# Design review: a minibinder against a SiaC family protein

The target was a SiaC family regulatory phosphoprotein domain-containing protein from Bacteroidota.

Target sequence: MESILIEATHSTPAINFNMDGRLMIEGRSLPEDVNKFYKPLIEWIVKLAAESVKMDINLEYLNSASSKKLLELLRIMDANSRIKSLIVNWHYEEGDDDSLEMGQIFEEVLNRAIFHYHEYAEAA

Starting binder sequence: SDKDLLEKLAPLIERASKELVEAKERYIAVGIGQSPELFREVGSLYRIVKHSIILYNEFYEDEIKAAQQ

Computed backbone of the complex, before any changes:
Amino acid sequence: MESILIEATHSTPAINFNMDGRLMIEGRSLPEDVNKFYKPLIEWIVKLAAESVKMDINLEYLNSASSKKLLELLRIMDANSRIKSLIVNWHYEEGDDDSLEMGQIFEEVLNRAIFHYHEYAEAA
Amino acid sequence: SDKDLLEKLAPLIERASKELVEAKERYIAVGIGQSPELFREVGSLYRIVKHSIILYNEFYEDEIKAAQQ
Repeated sequence: MESILIEATHSTPAINFNMDGRLMIEGRSLPEDVNKFYKPLIEWIVKLAAESVKMDINLEYLNSASSKKLLELLRIMDANSRIKSLIVNWHYEEGDDDSLEMGQIFEEVLNRAIFHYHEYAEAA
Repeated sequence: SDKDLLEKLAPLIERASKELVEAKERYIAVGIGQSPELFREVGSLYRIVKHSIILYNEFYEDEIKAAQQ
């Protein structure tokens, strides 16, 4: 199993999934084919063997189909008993209530993932 | 199957909807426009309910499609 590195486009986020459990997703998620974009990510997450996972999420836009896929990714890790520590760093822009509240919904429906919320300043 | 996520989202939607009604009642009782804090609370609860329903529908559509196969 190898790490995943995907560059961002205007409609798909950057991905940096490391085998040591350091995961990152950043940018905008509105792919034309949501299943095609997320399928290899879900398959990779199913096989992840790290005992400590820290996932940094920084999505300035997240459509509903992508939000479902992201929650599926998190649920797989949340239910994986081999993962002893699951930390989600949820980054959101100042004033982006939709993003903050999506993170809060995810936190409530997951069982044990620990969420930390990181507000960053609005770009000029 | 995403039944466990639907089981978590349904009570979230129910609780948040009840809280939204109560927050609206408090906001009206104080006087519309008299509490920016209550206004923000109503707005936040509304968005949580909206986003939770959208997520629920996304997972529910998957369950319907899986059952039709």

All structures and binding effects described here were computed, and none is an experimental finding.

## 1. L to M at position 55

On the matter of L to M at binder position 55, predicted binding suffered badly against the starting design. In the binder's second helix, L55 had rested against target S67, K68 and F106. Methionine kept F106 but shifted to L71 and I105, while binder H51 and E58 lost packing. The longer side chain probably disturbed the seating of the helix, and the edit was dropped.

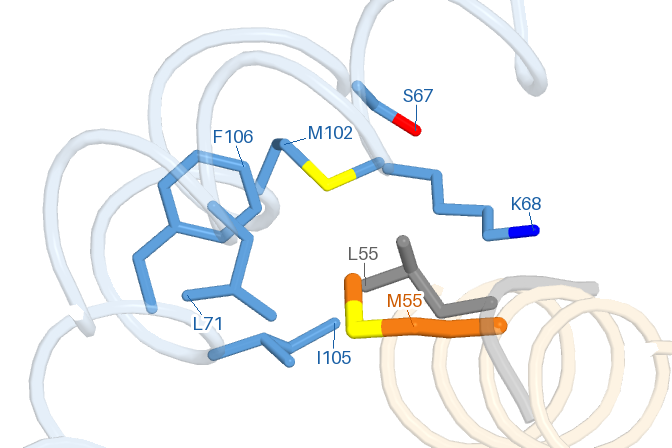
L to M at position 55, with the old side chain gray, the new one orange, and target S67, K68, L71, I105 and F106 blue. Here and below, any dashes link polar atoms that lie close in one sampled model; the text follows the consensus of the predictions, so the two can differ.

## 2. D to Q at position 2, K to Q at position 8

Changing D to Q at position 2 and K to Q at position 8 raised a flag: a large predicted affinity loss. Binder Q2 replaced a like-charge encounter with a hydrogen bond to target E72. Binder Q8 stayed against target V109 but lost lysine's hydrogen bond to N111. That loss may have mattered, though neither edit was tested alone. Both were discarded.

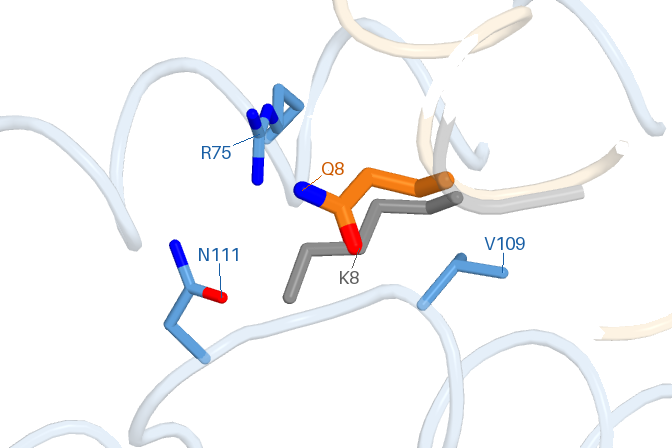
K to Q at position 8, with target R75, V109 and N111.

## 3. H to K at position 51

H to K at position 51 probably made a better binder, according to the prediction. Histidine had hydrogen-bonded to target D98 and touched D98 and M102. Lysine formed salt bridges with D98 and E101 and extended the packing to E101 and I105. Its long stem and positive tip plausibly suited this partly greasy, partly acidic patch, despite some packing lost by binder R47 and L55. This became the running best.

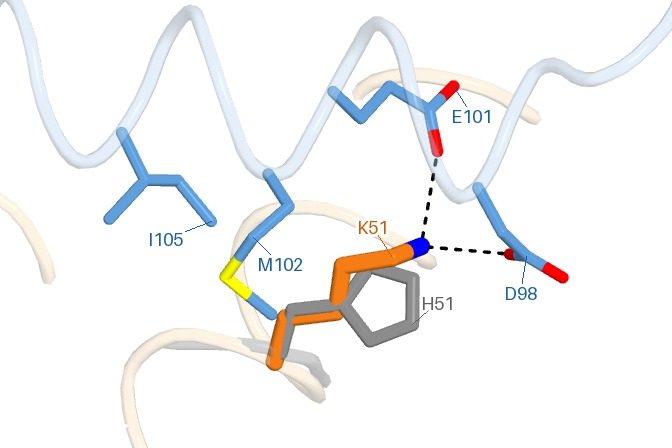
H to K at position 51, with target D98, E101, M102 and I105.

## 4. L to I at position 5, S to N at position 35

With L to I at position 5 and S to N at position 35, the modelled association seemed to hold. Isoleucine kept leucine's contacts with target L71 and R75 and added V109, while binder loop position 35 made no lasting contact in either form. The extra packing brought no evident benefit, so the running best stood.

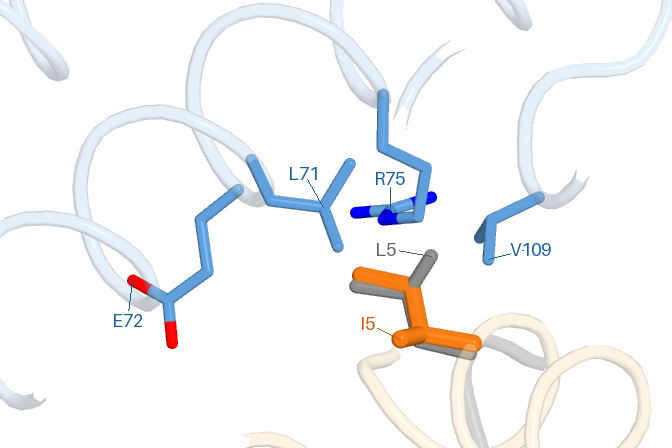
L to I at position 5, with target L71, E72, R75 and V109.

## 5. R to N at position 47, D to E at position 62

As for R to N at position 47 and D to E at position 62, predicted binding suffered. Asparagine gave up arginine's salt bridges to target D97 and E101, and binder S44 lost its hydrogen bond to E101. Binder E62 kept the salt bridge to target K68 and added packing there. Lost charge pairing at position 47 seemed the likelier cause, though it was not isolated. Neither edit was kept.

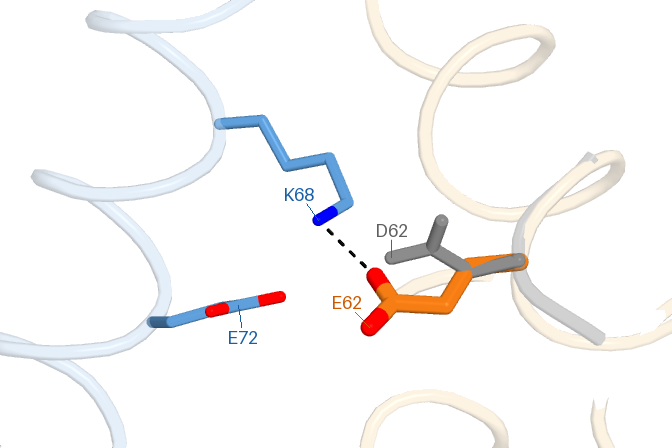
D to E at position 62, with target K68 and E72.

## 6. K to Y at position 8, D to Y at position 62

K to Y at position 8 with D to Y at position 62 was flagged for a large loss of computed affinity. Binder K8 had engaged target V109 and N111, and binder D62 had paired with target K68. The variant could not be placed reliably on the target, so no new contacts could explain the result. It was set aside.

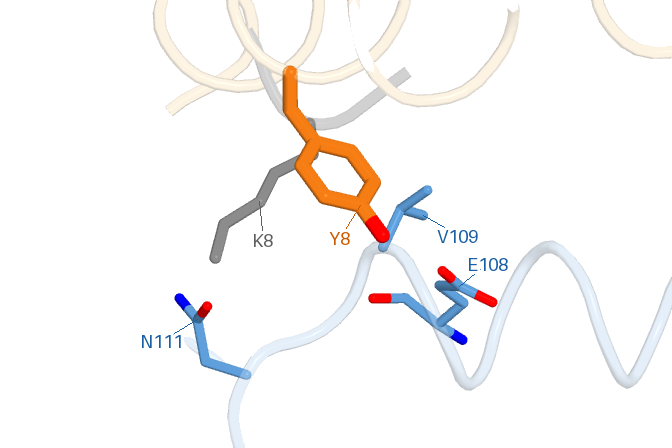
K to Y at position 8, laid onto the earlier design's pose, with target E108, V109 and N111.

## 7. K to Q at position 51, E to F at position 58

K to Q at position 51 with E to F at position 58 probably made a worse binder, as modelled. Glutamine touched only target M102, giving up lysine's salt bridges and its reach to I105. Phenylalanine lay against target S64, A65 and K68 but lost glutamate's hydrogen bond to S64. The reduced coverage from position 51 was a plausible, unproven cause, and both edits were dropped.

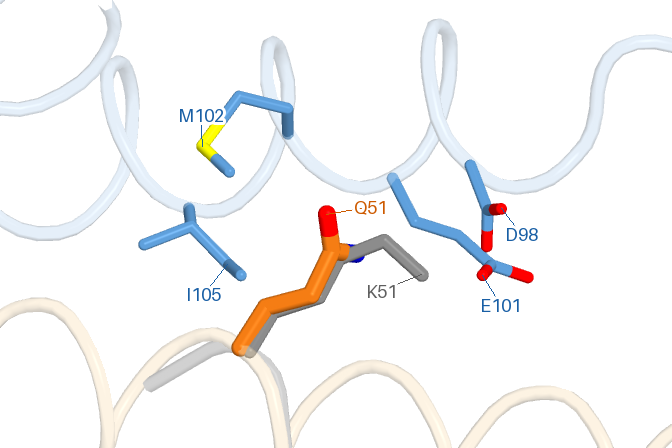
K to Q at position 51, with target D98, E101, M102 and I105.

## 8. L to A at position 12, I to Y at position 48

With L to A at position 12 and I to Y at position 48, the predicted association seemed to deteriorate sharply. Alanine still touched target E108. Tyrosine kept isoleucine's contact with target I105 but exchanged E101 for Q104, suggesting that the ring did not fit the same space. The running best was unchanged.

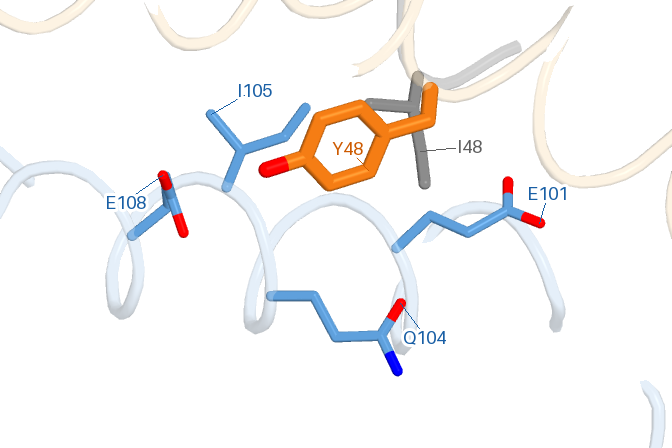
I to Y at position 48, with target E101, Q104, I105 and E108.

## 9. L to I at position 55

On the matter of L to I at position 55, computed binding suffered heavily. Isoleucine left target S67 and K68 and met M102 instead. The two side chains share a size and are similarly hydrophobic, so the site appeared to select for leucine's shape. Leucine stayed.

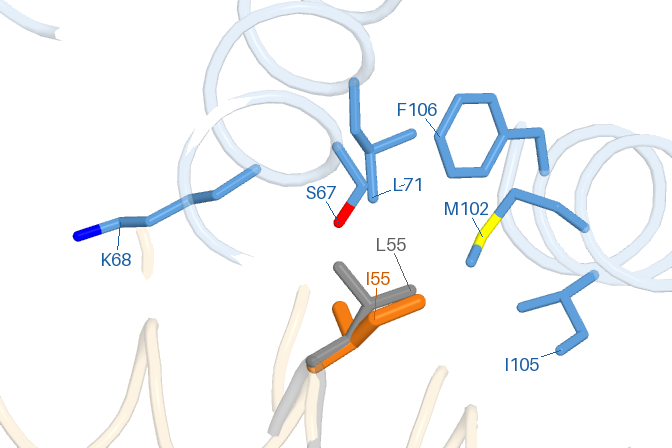
L to I at position 55, with target S67, K68, M102 and F106.

## 10. R to E at position 15, L to V at position 55

R to E at position 15 with L to V at position 55 drew a flag for a large predicted affinity loss. Binder R15 had formed a salt bridge with target E108, and binder L55 had sat against target S67 and K68. No dependable bound arrangement emerged, leaving charge repulsion and the shorter valine as conjectures. Neither edit went forward.

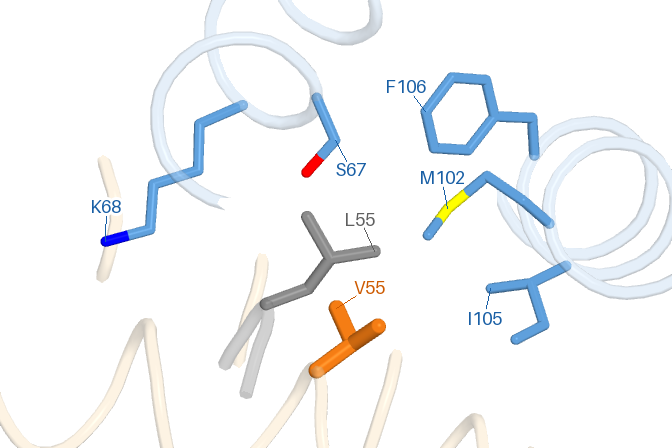
L to V at position 55, with target S67, K68, M102 and F106.

## 11. D to E at position 4, E to M at position 58

D to E at position 4 with E to M at position 58 probably gave a better binder, by the prediction. Binder D4 had no stable partner in the running best, whereas the longer glutamate formed a salt bridge with target R75 and a hydrogen bond with N111. Methionine lost the hydrogen bond to target S64 but still lay along S64 and K68. Either the added reach or the nonpolar packing could have helped. Both edits joined K51 in the running best.

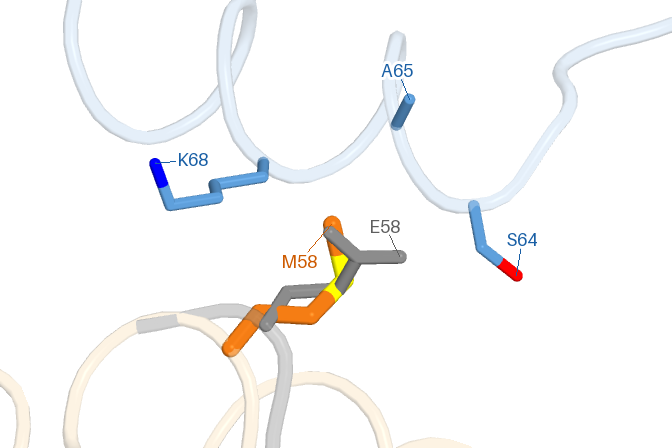
E to M at position 58, with target S64, A65 and K68.

## 12. L to A at position 12, F to Y at position 59

With L to A at position 12 and F to Y at position 59, the modelled association seemed to weaken greatly. Alanine again kept target E108. Binder F59 had covered target K68, L71 and E72; tyrosine hydrogen-bonded to the K68 backbone but left E72, and binder L55 lost target S67. Accommodating the hydroxyl may have displaced this end of the helix. The pair was discarded.

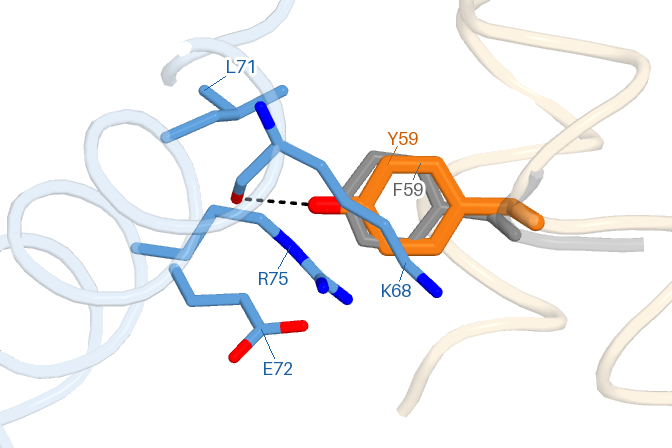
F to Y at position 59, with target K68, L71, E72 and R75.

## 13. L to Y at position 5, L to I at position 9

For L to Y at position 5 and L to I at position 9, predicted binding suffered. Tyrosine retained target L71 and R75 and added E72, while isoleucine touched target V109 as leucine had. The contacts did not explain the decline, and both leucines stayed.

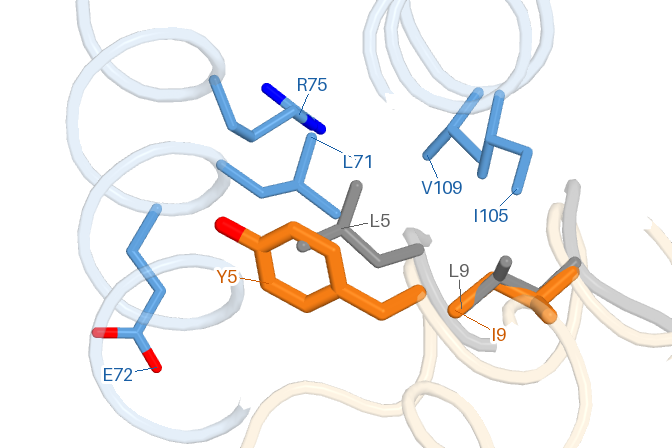
L to Y at position 5 and L to I at position 9, with target L71, E72, R75 and V109.

## 14. S to F at position 44

The flag on S to F at position 44 was a loss of predicted affinity. Serine's hydrogen bond to target E101 gave way to simple packing. A carboxylate generally prefers a hydroxyl to a nonpolar ring, which probably accounted for the cost. Serine was retained.

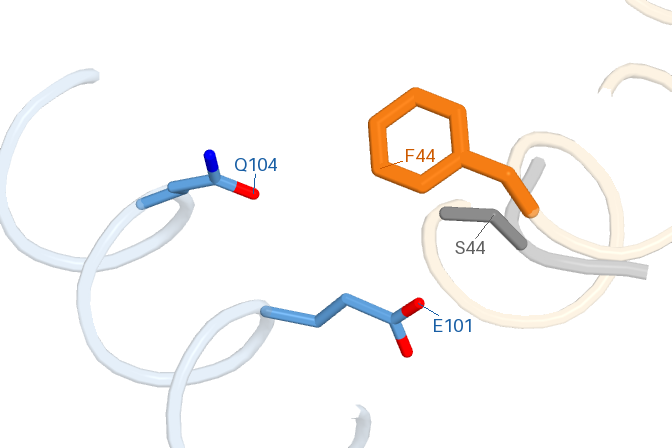
S to F at position 44, with target E101 and Q104.

## 15. K to H at position 8, L to N at position 12

K to H at position 8 with L to N at position 12 probably made a much worse binder, as computed. The original side chains had leaned on target V109 and E108, respectively. The variant's placement was too uncertain to show what replaced those contacts, and it was not carried forward.

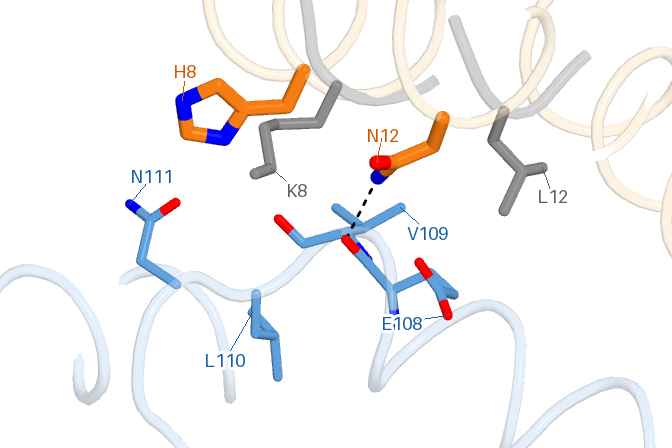
K to H at position 8 and L to N at position 12, with target E108, V109, L110 and N111.

## 16. D to Y at position 2, P to A at position 11

With D to Y at position 2 and P to A at position 11, the predicted association seemed to improve. Tyrosine only grazed target E72 and R75, but it removed a negative charge near E72. Position 11 had no lasting target contact, though replacing proline may have steadied the binder's first helix. The backbone of binder S1 gained a hydrogen bond to target R75, and binder L5 reached target V109. The credit could not be divided, and both edits entered the running best.

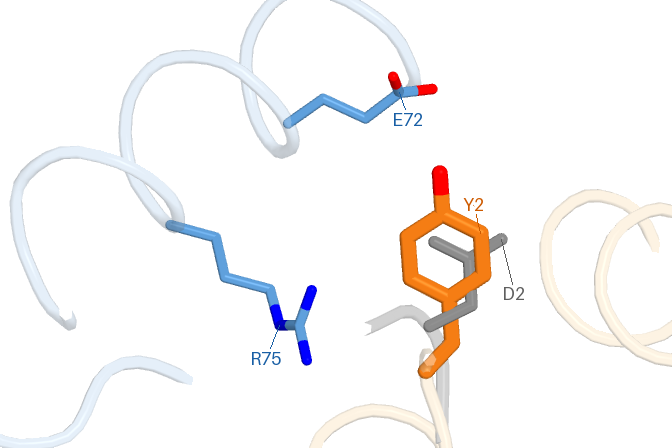
D to Y at position 2, with target E72 and R75.

## 17. L to A at position 12, I to V at position 48

On the matter of L to A at position 12 and I to V at position 48, predicted binding was essentially unaffected. Alanine lost target I105 but kept E108, and valine preserved the contacts with target E101 and I105. This tolerance of alanine suggested that the tyrosines were the main liabilities in rounds 8 and 12, although the surrounding sequence had since changed. The running best stood.

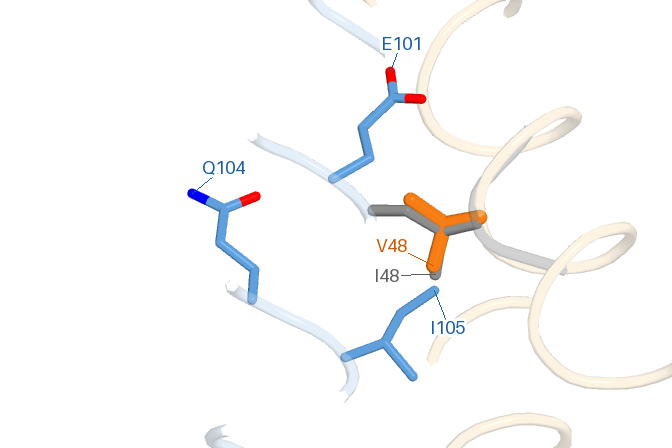
I to V at position 48, with target E101, Q104 and I105.

## 18. L to A at position 55, D to E at position 62

L to A at position 55 with D to E at position 62 was flagged for a steep drop in expected affinity. Alanine lost leucine's hold on target S67 and K68 and found no substitute, while binder S1 and F59 also lost contacts. Glutamate preserved the salt bridge to target K68. The vacated space at position 55 was the likelier problem, though E62 had also appeared in the weaker design of round 5. Both edits were dropped.

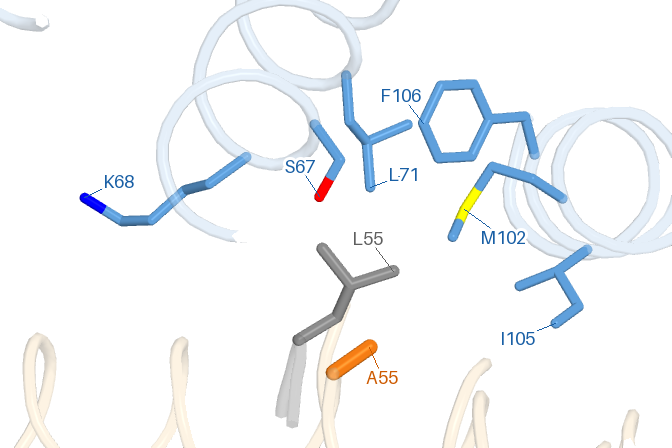
L to A at position 55, with target S67, K68, L71 and F106.

## 19. L to F at position 9, K to F at position 51

L to F at position 9 with K to F at position 51 was probably neutral for predicted binding. Binder F9 added target L71 and I105 to the existing V109 contact. Binder F51 lost lysine's salt bridges but still covered target D98, M102 and I105, and binder R47 picked up a salt bridge to D98. These gains may have offset the missing charge, or packing may have been much of lysine's value. Neither edit was adopted.

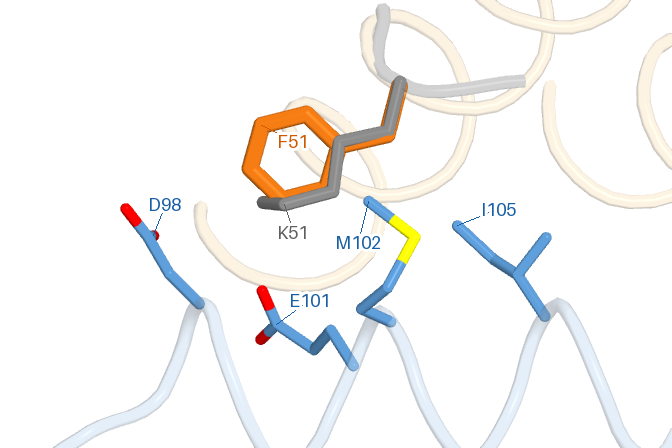
K to F at position 51, with target D98, E101, M102 and I105.

## The final design and what the target wants

The best design overall came from round 16: SYKELLEKLAALIERASKELVEAKERYIAVGIGQSPELFREVGSLYRIVKKSIILYNMFYEDEIKAAQQ

It carried D to Y at position 2, D to E at position 4, P to A at position 11, H to K at position 51 and E to M at position 58. It was predicted to bind far better than the start, and its interface was modelled with confidence.

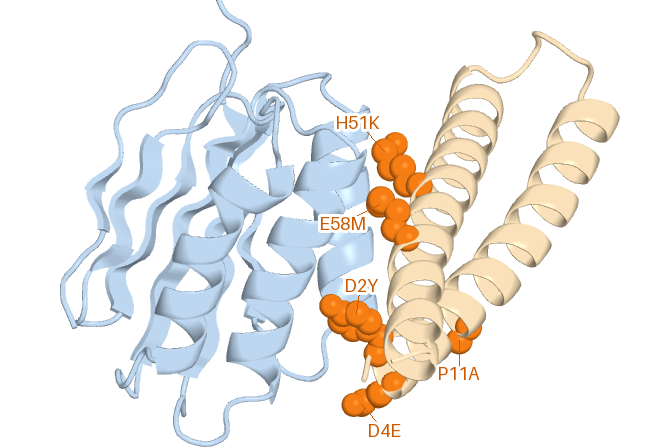
The whole final complex, with the target pale blue, the binder pale orange and side chains that differ from the start as orange spheres.

The predictions most clearly favored leucine at binder position 55, against target S67 and K68. Methionine and isoleucine each fared far worse alone, as did valine and alanine in paired edits. On evidence from pairs, they also favored phenylalanine at position 59, over target K68, L71 and E72, and a compact isoleucine or valine at position 48, against target E101 and I105.

Facing the target's acidic D97, D98 and E101, the favored binder residues were a hydrogen-bonding S44, a positive R47 and a side chain at position 51 able to reach target M102 and I105. Lysine there gave the only gain traced to a single edit, though phenylalanine was tolerated alongside F9. Binder M58 packed along target S64 and K68, and an acidic D62 paired with K68.

On the binder's first helix, the predictions favored nonpolar residues at positions 5 and 9, facing target L71 and V109, with K8 near target N111 and R15 opposite target E108. Position 12 tolerated alanine in one setting. An uncharged position 2, glutamate at 4 and alanine at 11 all belonged to improved designs, without separate proof for any of them.

The edits to avoid, by these predictions, were replacing L55, putting phenylalanine at position 44 and, less certainly, introducing tyrosine at 5, 48 or 59, replacing D62, or removing the positive charge at 8, 15 or 47.